# Fitting an antibody to the loops and helices of a head-tail connector protein

How can one antibody satisfy a surface that mixes charged side chains, small hydrophobic patches and exposed loop backbone? Covering a polar group takes away its water, so a binder has to offer something in return. That is the problem posed by this site on a head-tail connector protein from uncultured Alistipes sp., whose sequence here may represent a single domain.

Target: MMETPTPAFVTLTQLKRQCNVDYDDDDETLLAMGAAAEDTVIRMTNRPVAELVEAGDGRLPASLAQAVLILAGGFYAKREPDATLADVEWLIRPWQAI

Starting antibody Fv: VH: EVQLVESGGGLVQPGKSLKLSCEASGFTSKYTEDHWVRQAPGRGLESVAYILGPAGLTKYADAVKGRFTVSRDNAKNLLFLQMNILKSEDTAMYYCARPRGDIYYWGQGTMVTVSS VL: DIQMTQSPSSLPASLGDRVTINCQASQDIDGNLNWYQQKPGKAPKLLIYYADKLADGVPSRFSGSGSGRDSSFTISSLESEDIGSYYCQQSYLLFPTFGPGTKLEIK

Predicted structure:
């Protein structure tokens, strides 16, 4: 059976707010796109998630959380993930390891 | 459908160890949080530990640091709590909990009693 | 860590009453606040998530509100099945914490 991924750091409410969604029909889609966006953003930092959470004092750092929301919004609006990566690179770059 | 089932509770003497298990079904995620929450008889809810898999990030309540270890088997969707050096104050119902979106899903709990 | 307080600790009320329970976090939690009902011997049941959103299958007499550090939970017209303990829980940090609970009793 296919399991629906869920994000660990951003909430469904935040995803709905980002996408201007006020109904529940797309909840599973938004959760899946949020999880994909989180995976993408965290991979782009090339850092262990533990270091990111420590730097964010028990949360994902604010710029990374914003990048996740922007990227997920782009996935939702376009359904084409590659078209939105450039939109968030500036939010992630300060967190990238060399 | 999300379902969580705890097991491994029982009566144990102080200073001994016990390992709890939680079997989850319904979803698995690369960054799924898994939590252990306990409730002593007649008392409130207390977060004990969490693990963020697959990164393995863990955090513990001060009362259990150094004695309890949370772990996951992601392939089998199992969550574990290894409890060492048990004390009478660890007597509680132990729940596993897993968030999905904004909602935490809970198991029915497994009782741990620590007494001589 | 975020410390949670909750008032009152015990709340006797009559059927049909409007009851309100308050919760305060030690810092701003940006609406990341849940309310649970717990019956004796049962797991907690989620009623309200993200401060003001009703969980599926929860009666509309339950509601929540909150901003910043402060949240409240309301039952508009108390029913006999509402007896139990009520807990707030912050989900702002990955390590959640709970309020000490409010025991709701019917007089």
């Amino acid at each position: 059976m296919m399991e629906t991924p869920t994000p660990a750091f951003v909430t469904l409410t935040q995803l709905k707010r980002q996408c201007n969604v006020d109904y529940d029909d797309d909840d599973e889609t938004l959760l899946a796109m949020g999880a994909a966006a989180e995976d993408t953003v965290i991979r782009m930092t090339n850092r262990p998630v533990a270091e990111l959470v420590e730097a964010g004092d028990g949360r994902l750092p604010a710029s990374l959380a914003q990048a996740v929301l922007i990227l997920a919004g782009g996935f939702y609006a376009k359904r084409e993930p590659d078209a939105t990566l450039a939109d968030v690179e500036w939010l992630i770059r300060p967190w990238q390891a060399i | 459908e999300v379902q969580l089932v705890e097991s491994g509770g029982g009566l144990v003497q102080p200073g001994k160890s016990l390992k709890l298990s939680c079997e989850a079904s319904g979803f698995t995620s690369k960054y799924t949080e898994d939590h252990w929450v306990r409730q002593a008889p007649g008392r409130g809810l207390e977060s004990v530990a969490y693990i963020l898999g697959p990164a393995g990030l863990t955090k513990y309540a001060d009362a259990v640091k150094g004695r309890f270890t949370v772990s996951r088997d992601n392939a089998k969707n199992l969550l574990f709590l290894q409890m060492n050096i048990l004390k009478s104050e660890d007597t509680a119902m132990y729940y596993c909990a897993r968030p999905r979106g904004d909602i935490y899903y809970w198991g029915q709990g497994t009782m741990v009693t620590v007494s001589s | 860590d975020i410390q949670m307080t909750q008032s009152p600790s015990s709340l006797p009320a009559s059927l049909g009453d409007r009851v309100t329970i308050n919760c305060q976090a030690s810092q701003d939690i940006d609406g990341n606040l849940n309310w649970y009902q717990q019956k004796p011997g049962k797991a907690p049941k989620l009623l309200i998530y993200y401060a003001d959103k009703l969980a599926d299958g929860v009666p509309s007499r339950f509601s929540g509100s909150g901003s910043g550090r402060d949240s409240s939970f309301t039952i508009s017209s108390l029913e006999s099945e509402d007896i139990g303990s009520y807990y707030c829980q912050q989900s702002y940090l990955l390590f959640p914490t709970f309020g000490p609970g409010t025991k709701l009793e019917i007089k």

Nothing here was measured: all structures and effects on binding are model predictions. H: and L: mark the antibody's heavy and light chains, each numbered sequentially, and unprefixed residues belong to the target. Each trial applies its swaps to the baseline, the best design so far.

## Around the target's N-terminal stretch and first helix

Trial 1. Should H:F27→Y/H:L52→V/H:G101→H be considered a gain-of-binding variant?

Result: No, it is predicted to lose a great deal of binding. In the baseline, H:F27 grazes E3, T4 and T6, H:L52 rests on F9, and H:G101 lies near T6 and L31. The variant cannot be placed reliably, so its contacts are unknown. Valine may reach F9 poorly, or histidine may crowd a space that suits glycine.

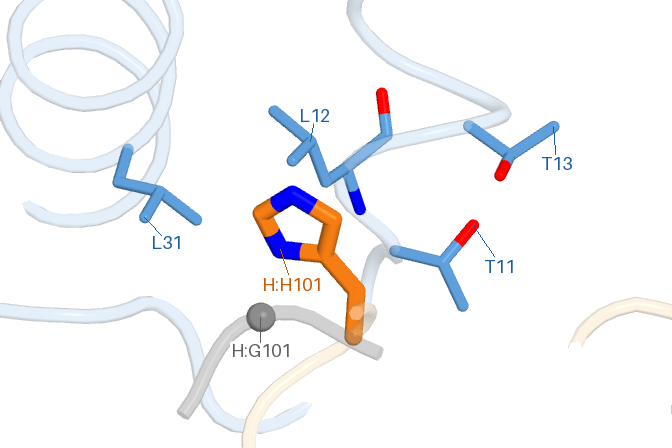
H:G101→H overlaid on the baseline pose near T11, L12, T13 and L31, with the old side chain gray, the new one orange and target residues blue. These views use one predicted model apiece and draw its polar contacts as dashes; the text counts only contacts that most of the models share.

Trial 2. Does binding get worse or better with H:F27→H/H:A55→W/H:D102→N?

Result: Much worse, most likely. The baseline's H:D102 hydrogen-bonds to the backbone of L12 and T13 and to the T13 side chain. Aspartate suits the exposed NH groups at the start of a helix, and neutral asparagine may hold them less well. Tryptophan also adds bulk where H:A55 only brushed V49. With no dependable pose, the causes cannot be separated.

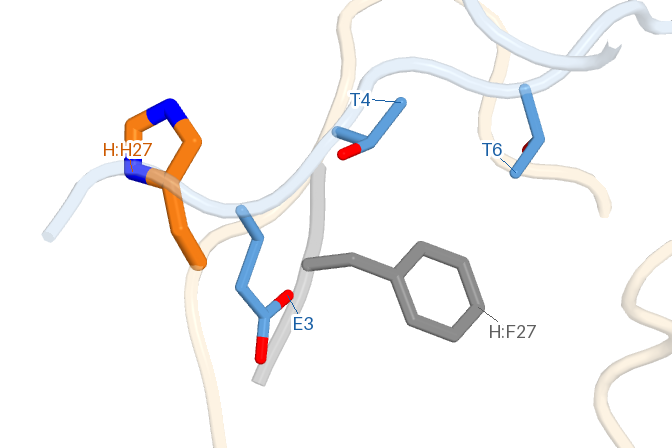
H:F27→H beside E3, T4 and T6.

Trial 3. Suppose we need a binder at least as good as the baseline. Does H:T28→S/H:L52→G/L:Y50→K clear that bar?

Result: No, it is predicted to fall far short. H:T28 had little contact to lose, but glycine removes the side chain that covered F9. Lysine replaces a tyrosine that lay against T13 and hydrogen-bonded to R17, potentially bringing two positive charges together. These are only inferences, since the model finds no convincing arrangement.

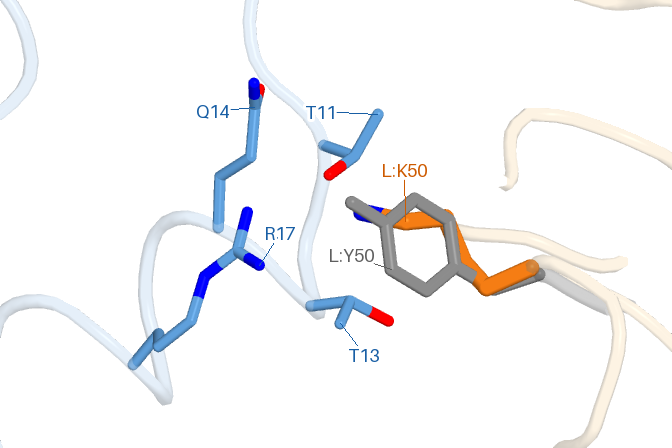
L:Y50→K overlaid on the baseline pose near T11, T13, Q14 and R17.

Trial 4. Is H:F27→H/H:R100→K/L:Y92→S a gain-of-binding variant?

Result: No, the model predicts a large loss. H:R100 lay along T4 and T6 and formed a salt bridge with E28, while L:Y92 leaned on R59. Lysine keeps the charge but lacks arginine's flat head, and serine gives up the ring. Either could weaken packing, though the resulting complex is too uncertain to show it.

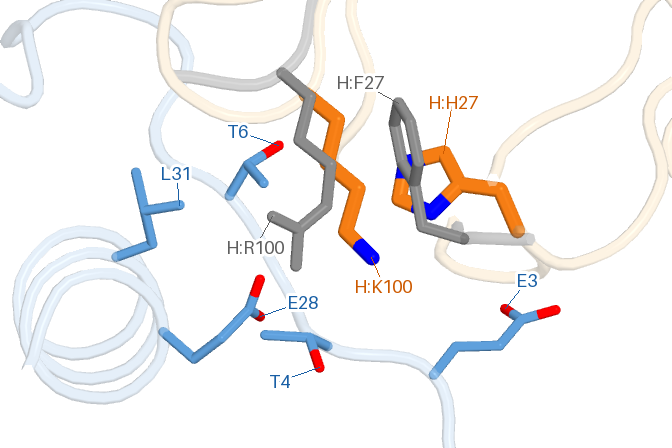
H:R100→K/H:F27→H overlaid on the baseline pose near E3, T4, T6, E28 and L31.

Trial 5. Would H:K30→N/H:R100→Y/L:Y92→Q make binding worse or better?

Result: Far worse, in the prediction. These swaps remove the positive partners of D39 (H:K30) and E28 (H:R100), along with the ring beside R59. Losing those attractions together could be costly, but no trustworthy pose emerges and no individual swap can be blamed.

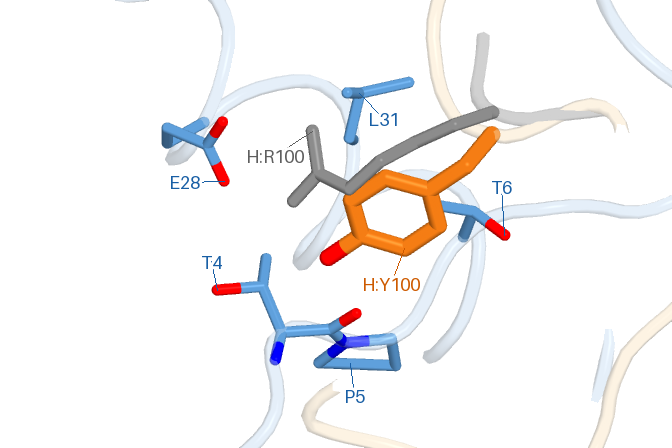
H:R100→Y overlaid on the baseline pose near T4, P5, T6, E28 and L31.

## The A8 backbone and the loops on either side

Trial 6. Does H:E33→Q at least match the baseline?

Result: Yes, it is predicted to surpass it by a wide margin. Glutamate only grazed A8, whereas glutamine hydrogen-bonds to its backbone. The amide can donate a hydrogen bond and is easier to bury than a carboxylate, which probably explains the gain. Nearby, H:F27 settles on T6 and H:T28 engages E3 and T4, although H:D102 stops packing on T11. This lone swap earns the credit and joins the baseline.

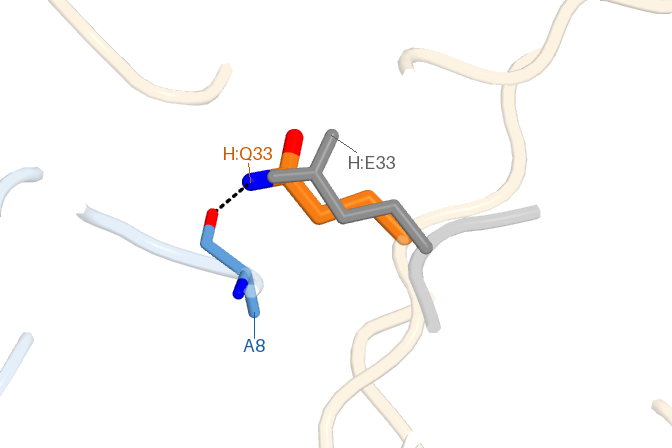
H:E33→Q beside A8.

Trial 7. Should H:P54→N/H:R100→Y/L:N32→E count as a gain of binding?

Result: Yes, it gains predicted binding, and all three swaps carry forward. H:Y100 gives up the E28 salt bridge, stays against T6, reaches hydrophobic L31 and hydrogen-bonds to the T4 backbone. L:E32 pairs with R59 where asparagine had no steady partner, while H:54 remains out of contact. The H:G101 backbone now bonds to T6 and L:Y50 covers T11, but the recent H:F27 and H:T28 contacts disappear. The same tyrosine appeared in trial 5, so its surroundings evidently matter.

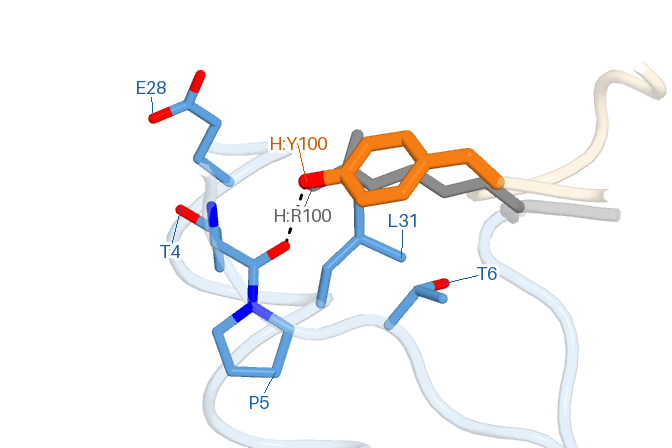
H:R100→Y beside T4, P5, T6, E28 and L31.

Trial 8. Is binding worse or better with H:L57→D/H:D102→A/L:Y50→Q?

Result: Most likely much worse. Aspartate brings a charge to the hydrophobic A50 and V53 patch that leucine covered. Alanine cannot reproduce the side-chain hydrogen bonds of H:D102, and glutamine removes the ring from T11 and T13. Each is a plausible cause, but the model cannot dock the variant with confidence.

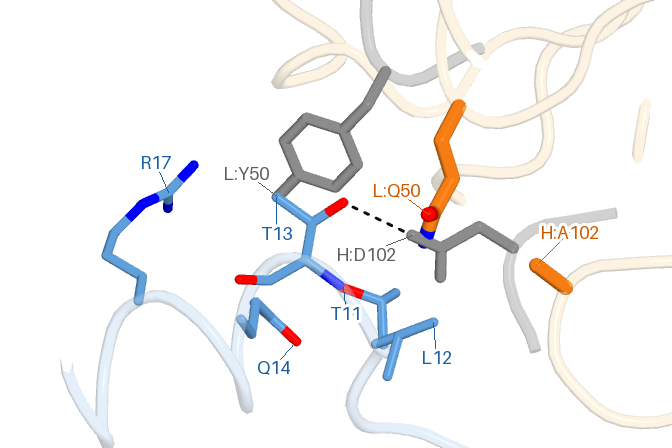
L:Y50→Q/H:D102→A beside T11, L12, T13, Q14 and R17.

Trial 9. Does H:F27→I/H:Y100→F/L:Y49→I give a binder at least as good as the baseline?

Result: No, its predicted binding falls far below it. H:27 still packs on E3, and framework position L:49 still skims T13. Phenylalanine at H:100 rests on T4 and T6, but loses the T4 hydrogen bond and the L31 contact. The missing hydroxyl may matter, although the two isoleucines could also disturb the antibody's own packing.

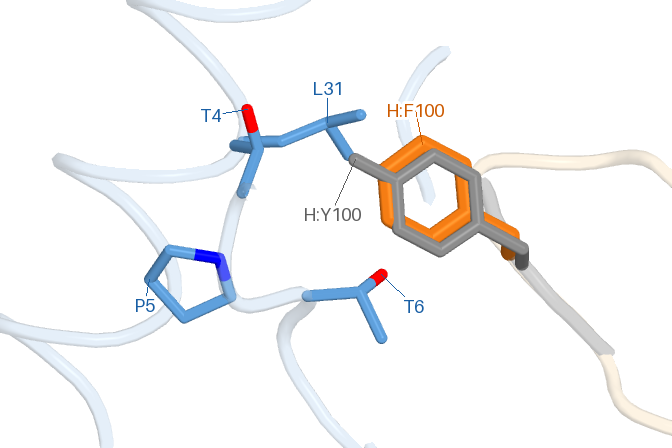
H:Y100→F beside T4, P5, T6 and L31.

## The acidic helix face and the center of the site

Trial 10. Should H:Y31→Q/H:L57→A/L:F95→R be considered a gain-of-binding variant?

Result: No, predicted binding is about neutral, and the baseline stays. Tyrosine packed on A8, D39 and I42, whereas H:Q31 makes only glancing contacts. H:A57 keeps A50 but loses V53, the H:K30 salt bridge to D39 breaks, and L:95 has no steady contact either way. New contacts between M2 and H:G26, H:F27 and H:T28 may compensate.

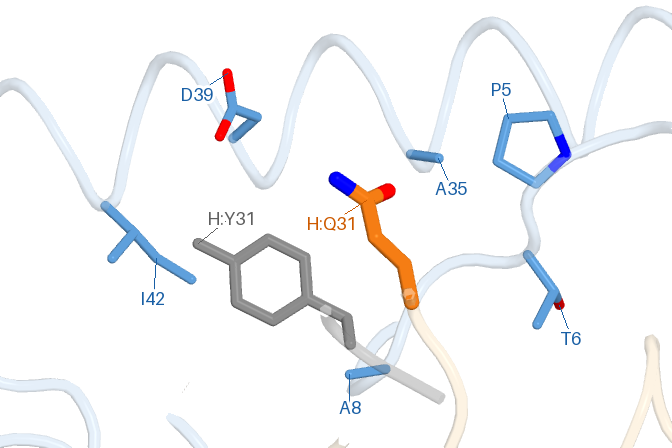
H:Y31→Q beside P5, T6, A8, A35, D39 and I42.

Trial 11. Does H:P99→R make binding worse or better?

Result: Most likely neither, so proline stays. It only brushed T6, and arginine does little more, brushing T6 and T11. A long charged side chain seems to add little when it finds no partner.

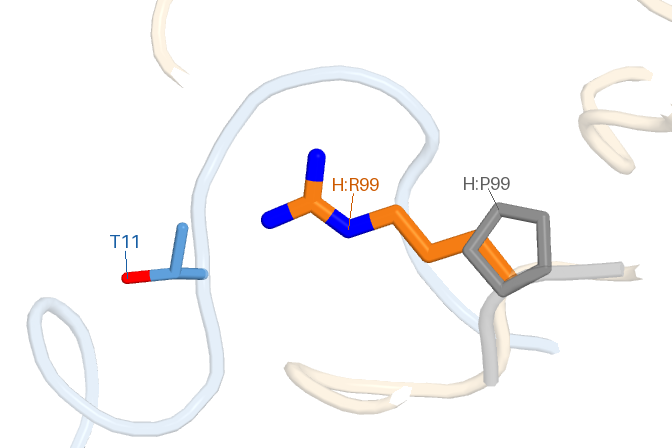
H:P99→R beside T11.

Trial 12. Can H:L52→W/H:G101→T/L:Y50→W meet the bar set by the baseline?

Result: No, the model puts it far below. H:W52 keeps A8 but trades F9 for V49, and L:W50 keeps T13 but trades T11 for Q14. H:T101 packs on L12 and loses the backbone bond to T6. H:D102 gains a bond to T11 but loses its bond to the L12 backbone, while H:Y100 loses its T4 bond and L31 contact. The added bulk appears to push well-fitted neighbors out of place.

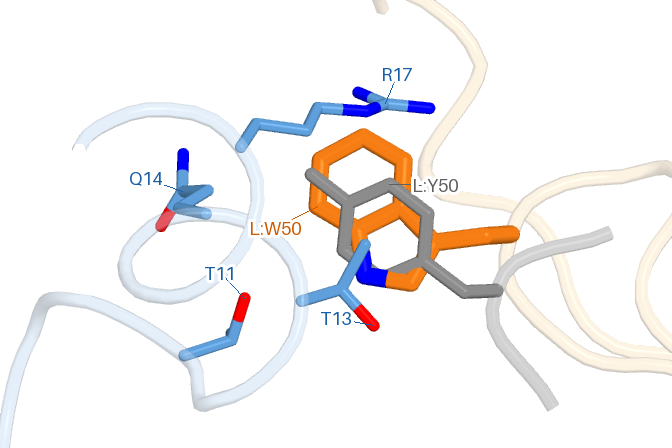
L:Y50→W beside T11, T13, Q14 and R17.

Trial 13. Is H:Y100→R/L:K53→H/L:A55→V a gain-of-binding variant?

Result: No, computed binding is roughly unchanged, and the baseline is kept. Arginine gives up L31 but restores the E28 salt bridge, bonds to T4 and packs on E3 and T6. L:H53 has a looser hold on T13 than lysine did, and L:55 stays out of contact. L:Y50 picks up Q14, while L:D56 comes close to the like-charged D24. Arginine and tyrosine thus both seem workable at H:100.

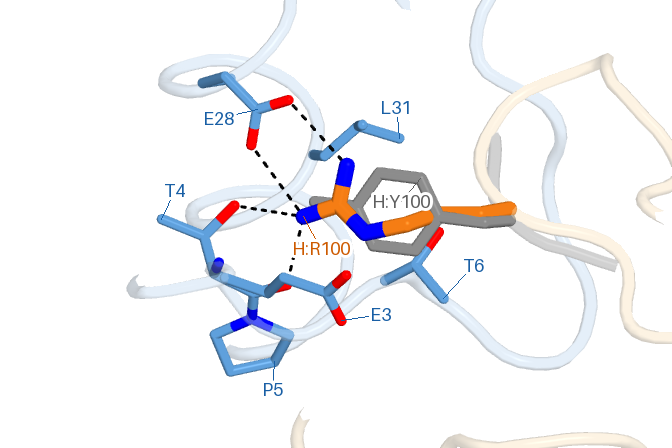
H:Y100→R beside E3, T4, P5, T6, E28 and L31.

Trial 14. Does binding get worse or better with H:T28→I/H:Y31→Q/L:A55→E?

Result: Better, most likely, and these swaps enter the baseline. H:Q31 trades tyrosine's packing on A8, D39 and I42 for a seat on A35, hydrogen-bonding to that residue's backbone and to E38. H:K30 also packs against D39. An amide suits this acidic face, but it made no such bonds in trial 10. The other swaps, though not in steady contact with the target, may therefore contribute.

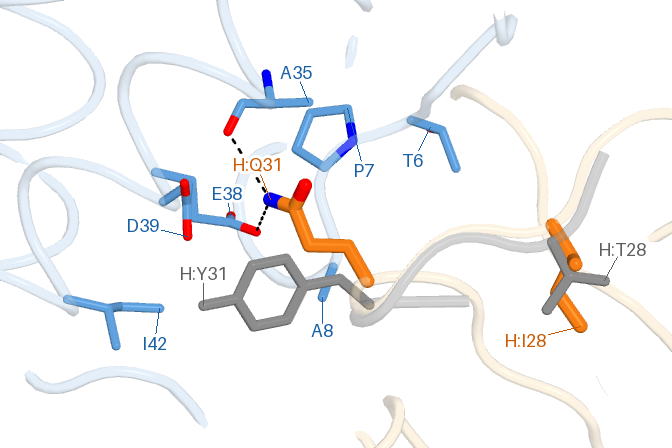
H:Y31→Q/H:T28→I beside T6, P7, A8, A35, E38, D39 and I42.

Trial 15. Is H:L52→F/H:Y100→T/H:D102→N at least as good as the baseline?

Result: No, it is expected to bind far more weakly. Phenylalanine alters the fit against F9, threonine is probably too short to span T4, T6 and L31, and asparagine removes the charge beside L12 and T13. The pose is too uncertain to tell which matters most.

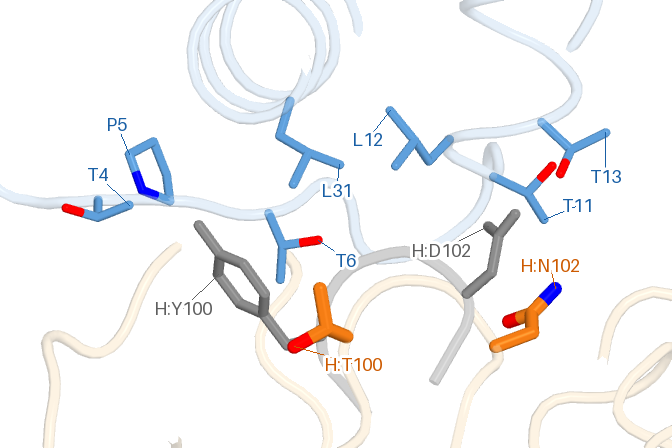
H:Y100→T/H:D102→N overlaid on the baseline pose near T4, P5, T6, T11, L12, T13 and L31.

## What this target wants from a binder

The best design comes from trial 14. It carries H:T28→I/H:Y31→Q/H:E33→Q/H:P54→N/H:R100→Y/L:N32→E/L:A55→E and is predicted to bind far better than the start, with a confidently modelled interface.

Final design: VH: EVQLVESGGGLVQPGKSLKLSCEASGFISKQTQDHWVRQAPGRGLESVAYILGNAGLTKYADAVKGRFTVSRDNAKNLLFLQMNILKSEDTAMYYCARPYGDIYYWGQGTMVTVSS VL: DIQMTQSPSSLPASLGDRVTINCQASQDIDGELNWYQQKPGKAPKLLIYYADKLEDGVPSRFSGSGSGRDSSFTISSLESEDIGSYYCQQSYLLFPTFGPGTKLEIK

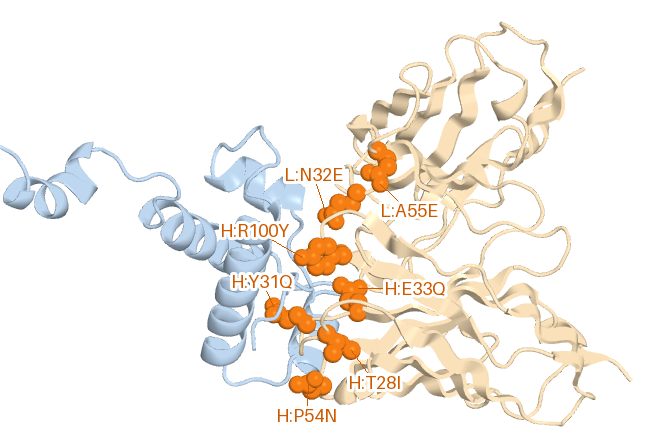
The whole final complex, with the target pale blue, the binder pale orange and side chains that differ from the start as orange spheres.

The predictions favor polar groups that meet the target's backbone. Glutamine at H:33, facing A8, has the clearest support because it was tested alone. The best design also uses glutamine at H:31 for A35 and E38, and aspartate at H:102 for L12 and T13. Its charges find complementary partners, H:K30 with D39 and L:E32 with R59, although H:K30 also lies near the positive R43.

For packing, the predictions favor leucines at H:52, H:57 and L:94 against F9, A50 and V53, with tyrosines at L:50 over T11 and T13 and at L:92 beside R59. H:100 seems to need a long side chain with a flat, polar end, either tyrosine or arginine. In the final model, tyrosine packs on T4, T6 and L31 without its earlier hydrogen bond.

The predictions argue against a negative charge at H:33, extra bulk at H:101, resizing H:52, neutralizing H:102 and replacing the light-chain tyrosines at 50 and 92. Apart from the first, these warnings rest on combined swaps, so treat them as cautions that still need testing one at a time.